# Antibody swaps against a glutathione S-transferase N-terminal domain-containing protein

The target was a glutathione S-transferase N-terminal domain-containing protein from Bdellovibrionota.

Target sequence: MKKLELYFFPQCPYCQIVESALRVTGLENSVTYYDIHDEPHRKEELIKMTGRGTVPCLVIDGKPMHESRDIADWLHKYAKEIAHGGDQVSGN

Starting antibody Fv, numbered sequentially along each chain: VH: EVQLVQSGAEVKKPGESLRISCKGSGYNFTDYSLSWVRQMPGKGLEWMGRISLKYDIANYSPSFQGHVTLSADKSISTAYLQWSSLKASDTAIYYCARDGDGDGGELASWGQGTLVTVSS VL: DIQMTQSPSSLSASVGDRVTITCRASQSVNIFLNWYQQKPGKAPKLLIYAASTLQSGVPSRFSGRLSGTDFTLTISSLQPEDFATYYCQQDFLYPYTFGQGTKVEIK

Predicted complex (target, then binder):
């Protein structure tokens, strides 16, 4: 299982794409959420890590991924991998 | 200028395989995702799926999952839509389309379409 | 899946008319609604994305608005080249879905 951390704020439309993807893939409870408006130091962490303070940003085992569509694509792929890999030998 | 050029029209029989192509030019091919859109004769538009070339991830509409495969050859800036076994109901025009420069999945640039006719 | 219900399915109008087409989403899509124009024998063309943002090169007579899950495309003064079929499409949640289309015909 990968460590997933999401930098976001609730009113951000592009963050809602990611939050909806988390819900439909069943991963919404597998992510730690950092609200950069509620916790301003989280925005500082994001800038230090990535060079920019843009959200959404999904950090996957310490590696940042920006862009809501790329994150949603990754989440759908990851959900399939853990569903299949949990009970079966799966190549690739 | 962004251009998407699709392979030519196809006439096939049910059960045959087919791969059609979409060649992108005028942009960095791997920086954008491509969607495939079906339009059956006299009907509206249907999103079939999308391939992220940056991450090699394909997402399919449930209506097409297991029936088609999306792929690409990055070395020649070409995406593919493939059927292992065509059905008569696959008769349609198929468009490839690239997302725009914004943050969404809007389809800003379109290929000319490929007519696929499947009949016995 | 998010259903996009477009209305009307067709309309007849004259050059210079104000035309409004509506699209209703079956659930929230936030602002993530696009409008396309398609002429016979041609690929669709993006007009508006993110509900109200005009695509580069699209005439300013086209505009988009949203209210909740209701979206409208307005052509303020219909031109001869605007006779076409119009589609809405949500890009909020997979699978992306199109409305059934609205054919705008010459009266």

All structures and outcomes here came from computation, not laboratory measurement.

## Heavy-chain S to E at position 52

This CDR-H2 swap was predicted to weaken binding greatly. S52 had grazed target D70 and D73, whereas the variant could not be placed reliably. Those acids probably repelled the glutamate.

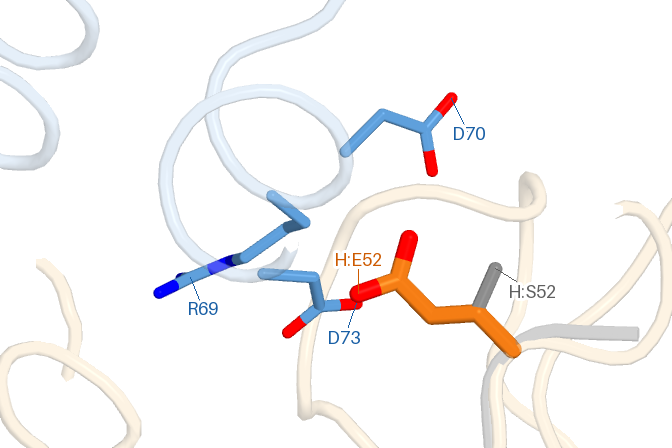
Heavy-chain S to E at position 52, overlaid on the earlier pose, with the old side chain gray, the new orange, and target R69, D70 and D73 blue. The close-ups each come from a single predicted structure, whose polar contacts are dashed; a bond that most other predictions lack is treated as absent in the text.

## Heavy-chain G to S at position 105

Serine here was predicted to strengthen binding, making this the best design so far. In CDR-H3, glycine had only brushed target R69, while serine rested against it, perhaps filling a small gap.

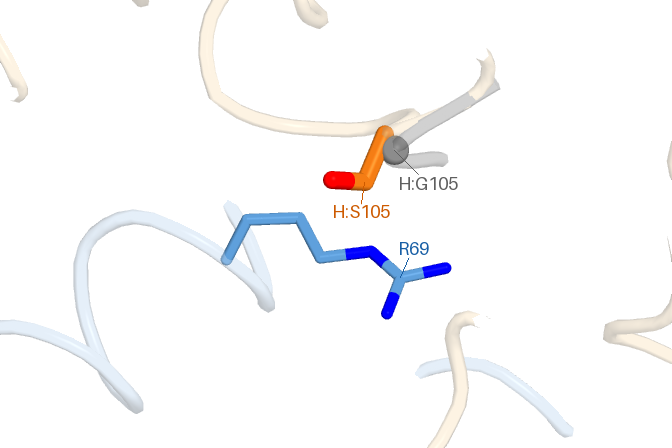
Heavy-chain G to S at position 105, with target R69.

## Light-chain F to Y at position 92

Predicted binding weakened sharply. Tyrosine kept this CDR-L3 position's packing against target Q16, I17 and S20 and added a hydrogen bond to S20, but light-chain D91 lost its salt bridge to target R69. Accommodating the hydroxyl may have shifted the loop.

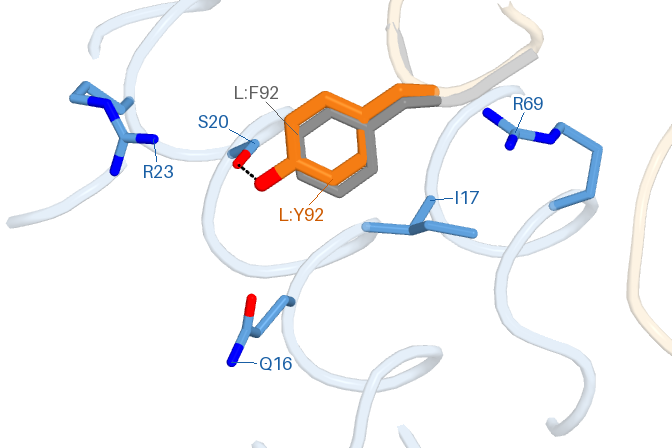
Light-chain F to Y at position 92, with target Q16, I17, S20 and R69.

## Heavy-chain A to I at position 58 and G to P at position 102

Together, these swaps were predicted to weaken binding. Neither residue at 58 touched the target steadily. G102 had made backbone hydrogen bonds with target R69 and D70, while proline merely skimmed E67. Proline's rigidity and missing amide hydrogen could explain this, though neither swap was tried alone.

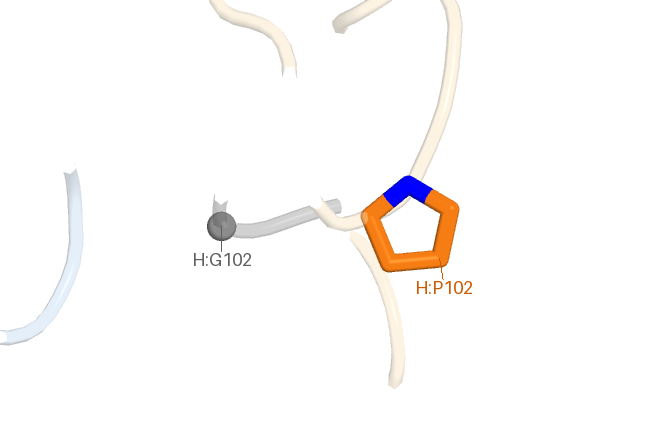
Heavy-chain G to P at position 102, with the old binder overlaid on the new pose and no target residue near enough to draw.

## Light-chain F to N at position 32

A large weakening of binding was predicted. In CDR-L1, F32 had covered target P13, Y14 and I17, and without it no dependable pose emerged. Small, polar asparagine presumably suited this hydrophobic patch poorly.

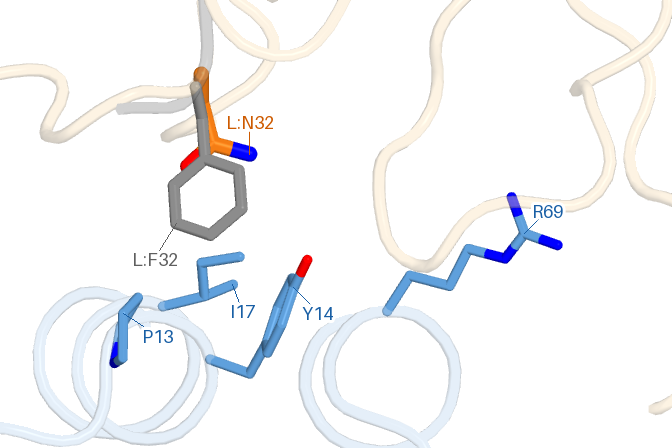
Light-chain F to N at position 32, with target P13, Y14 and I17.

## Heavy-chain I to L at position 57

Leucine was predicted to weaken binding. Isoleucine had lain against target D73, W74 and K77, but leucine missed W74, suggesting that branching mattered. Heavy-chain N59 also lost its hydrogen bond to D73, and light-chain L93 its packing against target S20.

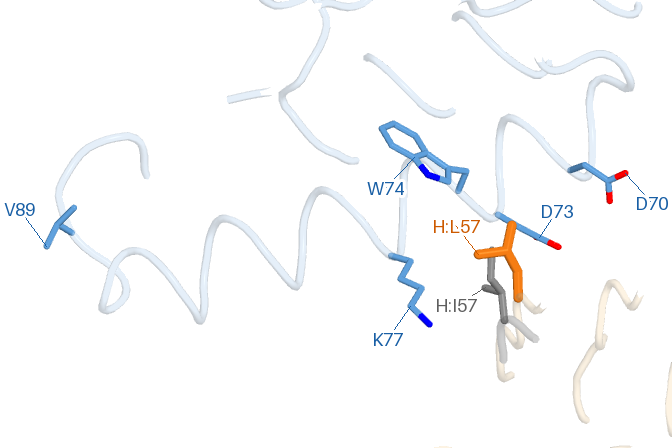
Heavy-chain I to L at position 57, with target D73, W74 and K77.

## Heavy-chain D to G at position 103 and light-chain D to N at position 91

This pair left predicted binding essentially unchanged and was not kept. Glycine gave up D103's backbone hydrogen bonds to target S68 and R69 and most contact with Y14, but removed a negative charge near E67. N91 kept its packing and backbone hydrogen bond with R69 without the salt bridge, while light-chain Y96 gained a hydrogen bond to R69. Gains and losses may have cancelled.

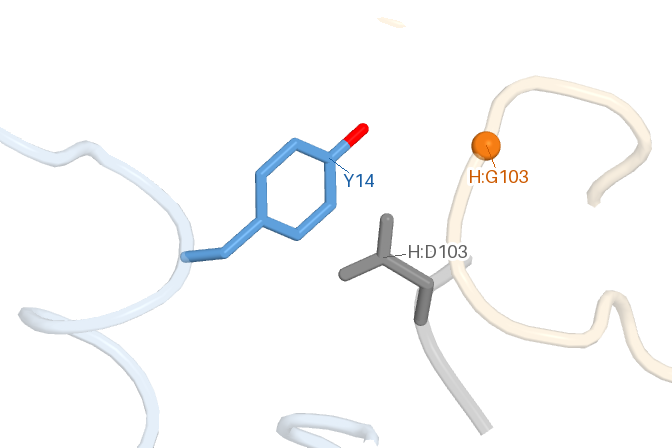
Heavy-chain D to G at position 103, with target Y14 and the old binder overlaid on the new pose.

## Heavy-chain A to I at position 58 and S to G at position 105

The prediction was weaker binding. Position 58 again made no lasting target contact, and glycine surrendered serine's packing against target R69. Either swap could have contributed.

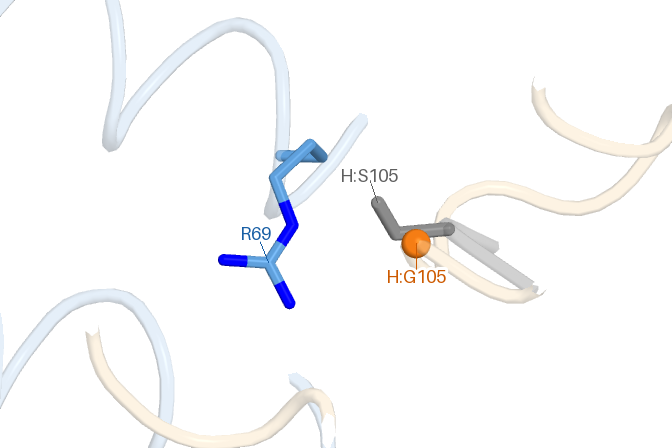
Heavy-chain S to G at position 105, with target R69.

## Heavy-chain N to D at position 59 and G to Y at position 104

These swaps were predicted to weaken binding severely. N59 had hydrogen-bonded to target D73 and G104 had lightly touched R69, but the variant's placement was uncertain. Charge repulsion at D73 or crowding near R69 may have been responsible.

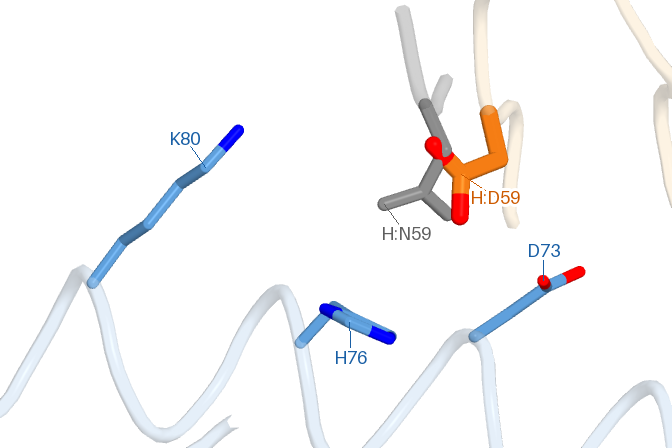
Heavy-chain N to D at position 59, with target D73, H76 and K80.

## Light-chain N to M at position 30 and F to R at position 32

Much weaker binding was predicted, with no trustworthy pose. N30 had touched target P13 and hydrogen-bonded to Q16, a bond methionine's side chain was ill-equipped to replace. Arginine put a charge where F32 had covered the hydrophobic patch, another plausible cause.

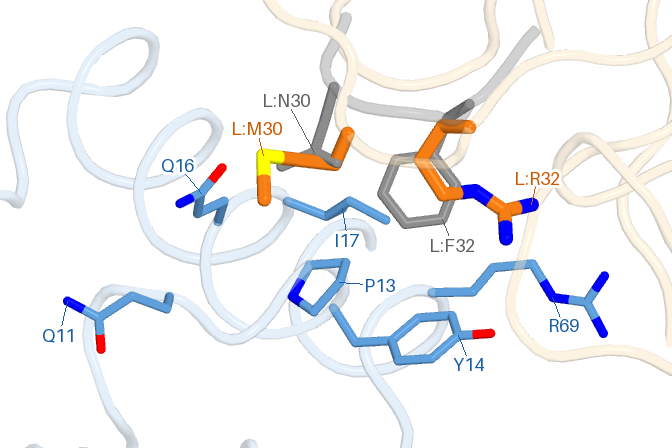
Light-chain N to M at position 30 and F to R at position 32, with target P13, Y14, Q16 and I17.

## Light-chain L to Y at position 93

Tyrosine was predicted to weaken binding markedly. It kept leucine's contact with target S20 but traded V24 packing for a hydrogen bond to R23. Light-chain F92 lost S20 and Y94 lost D73, suggesting that the larger ring displaced CDR-L3. New heavy-chain contacts with target S68 and R69 apparently did not compensate.

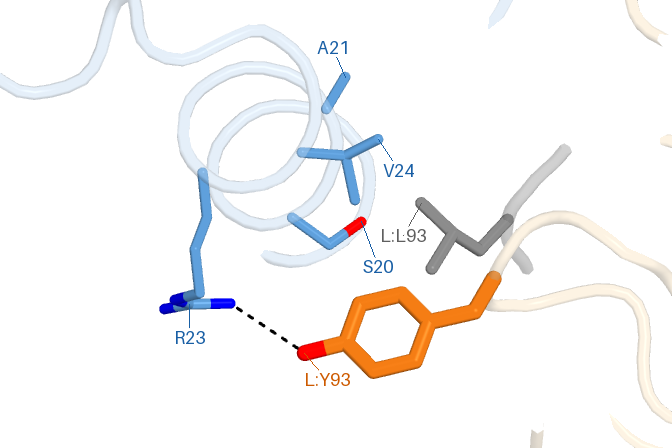
Light-chain L to Y at position 93, with target S20, R23 and V24.

## Heavy-chain R to L at position 50 and light-chain F to Y at position 92

Binding was predicted to weaken greatly, and no convincing complex emerged. Leucine removed the charge behind R50's salt bridge to target D73. Tyrosine at 92 had already fared badly alone, so the cost of losing arginine remained unclear.

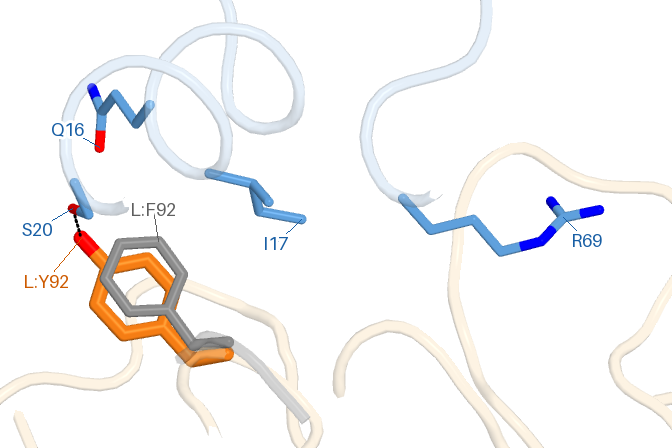
Light-chain F to Y at position 92, with target Q16, I17, S20 and R69.

## Heavy-chain L to F at position 107 and light-chain Y to Q at position 94

This combination was predicted to strengthen binding greatly and joined S105 in the best design so far. Glutamine kept tyrosine's hydrogen bond to target D73 but shed its packing against D73 and H76. Neither residue at 107 contacted the target consistently. The contacts did not explain the gain, and neither swap could be credited alone.

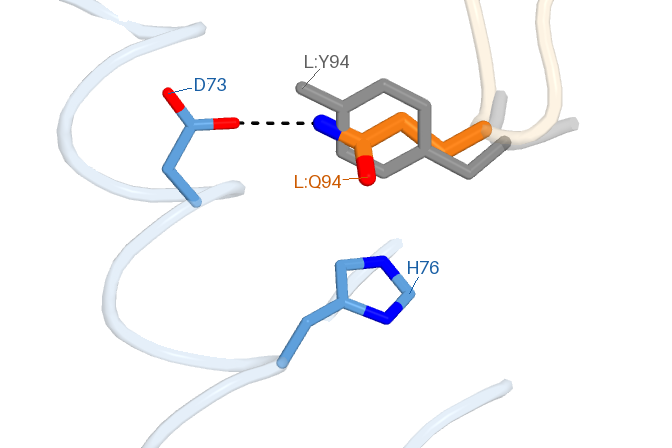
Light-chain Y to Q at position 94, with target D73 and H76.

## Light-chain F to Q at position 92

Glutamine was predicted to weaken binding. It exchanged phenylalanine's packing against target Q16, I17 and S20 for a hydrogen bond to S20. As with tyrosine, that bond brought no net benefit, suggesting a preference for a wholly nonpolar side chain.

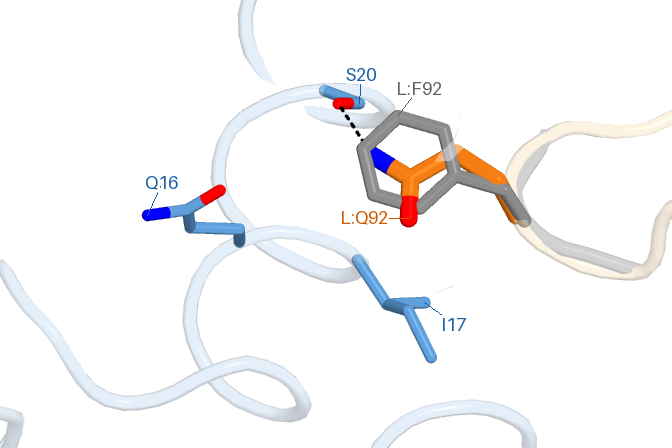
Light-chain F to Q at position 92, with target Q16, I17 and S20.

## Heavy-chain G to P at position 102 and light-chain Q to Y at position 94

Predicted binding weakened steeply. Proline lost glycine's faint contact with target E67. Tyrosine kept the hydrogen bond to D73 and regained packing against D73 and H76, while heavy-chain N59 lost its bond to D73's backbone. The swaps' separate effects were unresolved.

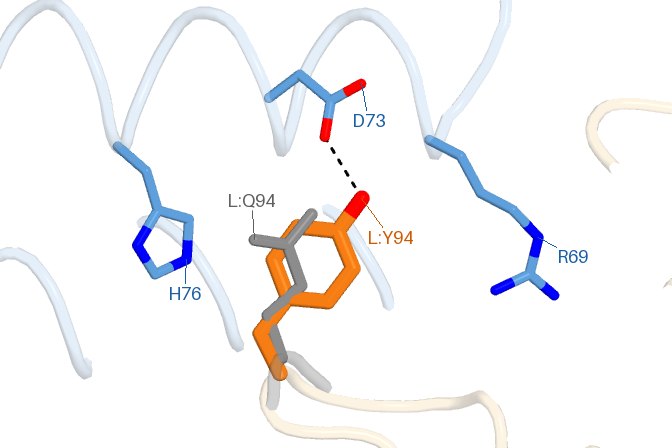
Light-chain Q to Y at position 94, with target R69, D73 and H76.

## Heavy-chain S to G at position 105 and A to E at position 108

The pair was predicted to strengthen binding and became the best design so far. Serine by now only grazed target R69, as did glycine, and neither residue at 108 made steady contact. Heavy-chain D103 gained a salt bridge to R69, while light-chain D91 stopped packing against it. CDR-H3 may have settled more favorably around that arginine.

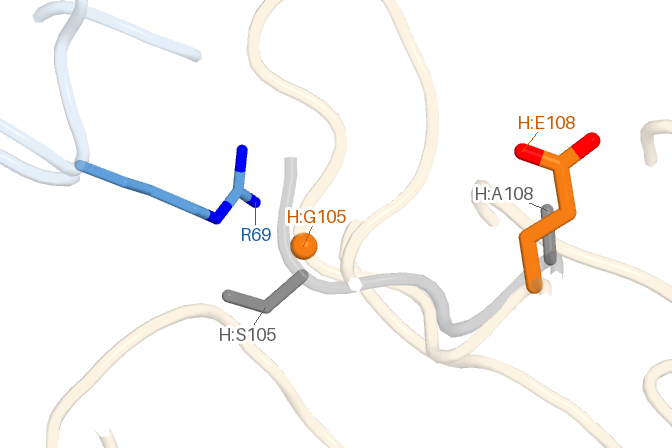
Heavy-chain S to G at position 105 and A to E at position 108, with target R69.

## Heavy-chain Y to F at position 55 and light-chain Q to F at position 94

These swaps were predicted to weaken binding substantially. F55 kept tyrosine's packing against target M65 and D70 and added D73 and W74, while heavy-chain K54 gained a salt bridge to D70. F94 still touched H76 but could not hydrogen-bond to D73, and heavy-chain D103 lost S68 packing and hydrogen bonds to R69. The polar losses may have outweighed the gains.

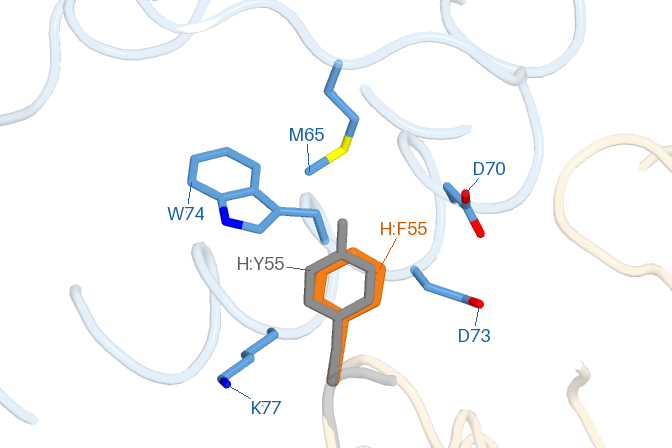
Heavy-chain Y to F at position 55, with target M65, D70, D73 and W74 and the old binder overlaid on the new pose.

## The best design and what the target wants

The best design overall carried heavy-chain F107 and E108 and light-chain Q94, with heavy-chain position 105 back to glycine. It had a confidently modelled interface and was predicted to bind far more strongly than the start.

Final sequence: VH: EVQLVQSGAEVKKPGESLRISCKGSGYNFTDYSLSWVRQMPGKGLEWMGRISLKYDIANYSPSFQGHVTLSADKSISTAYLQWSSLKASDTAIYYCARDGDGDGGEFESWGQGTLVTVSS VL: DIQMTQSPSSLSASVGDRVTITCRASQSVNIFLNWYQQKPGKAPKLLIYAASTLQSGVPSRFSGRLSGTDFTLTISSLQPEDFATYYCQQDFLQPYTFGQGTKVEIK

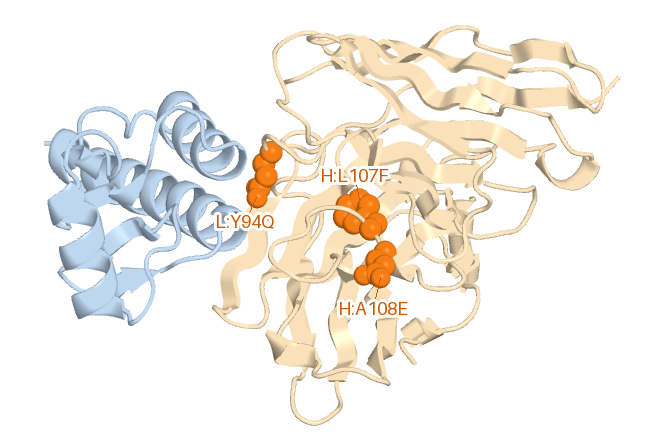
The final complex, with the target pale blue, the binder pale orange and side chains differing from the start as orange spheres.

The predictions favored nonpolar cover along the target helix from P13 to V24: phenylalanine at light-chain 32 and 92, and leucine at 93. Beside them, light-chain N30 hydrogen-bonded to Q16.

Around target D73, the favored design offered a positive charge from heavy-chain R50 and hydrogen bonds from heavy-chain N59 and light-chain Q94. Heavy-chain Y55 covered target M65 and D70, and isoleucine at 57 reached W74. Target R69 paired with heavy-chain D103 and light-chain D91, although replacing both had been tolerated earlier. Heavy-chain F107 and E108 arrived in successful pairs without steady target contact, so their roles remained uncertain.

The predictions argued against acids facing target D70 and D73, polar replacements on the nonpolar patch and, less certainly, proline or bulk in place of CDR-H3 glycines. An added hydrogen bond was not favored when it came at the expense of neighboring contacts.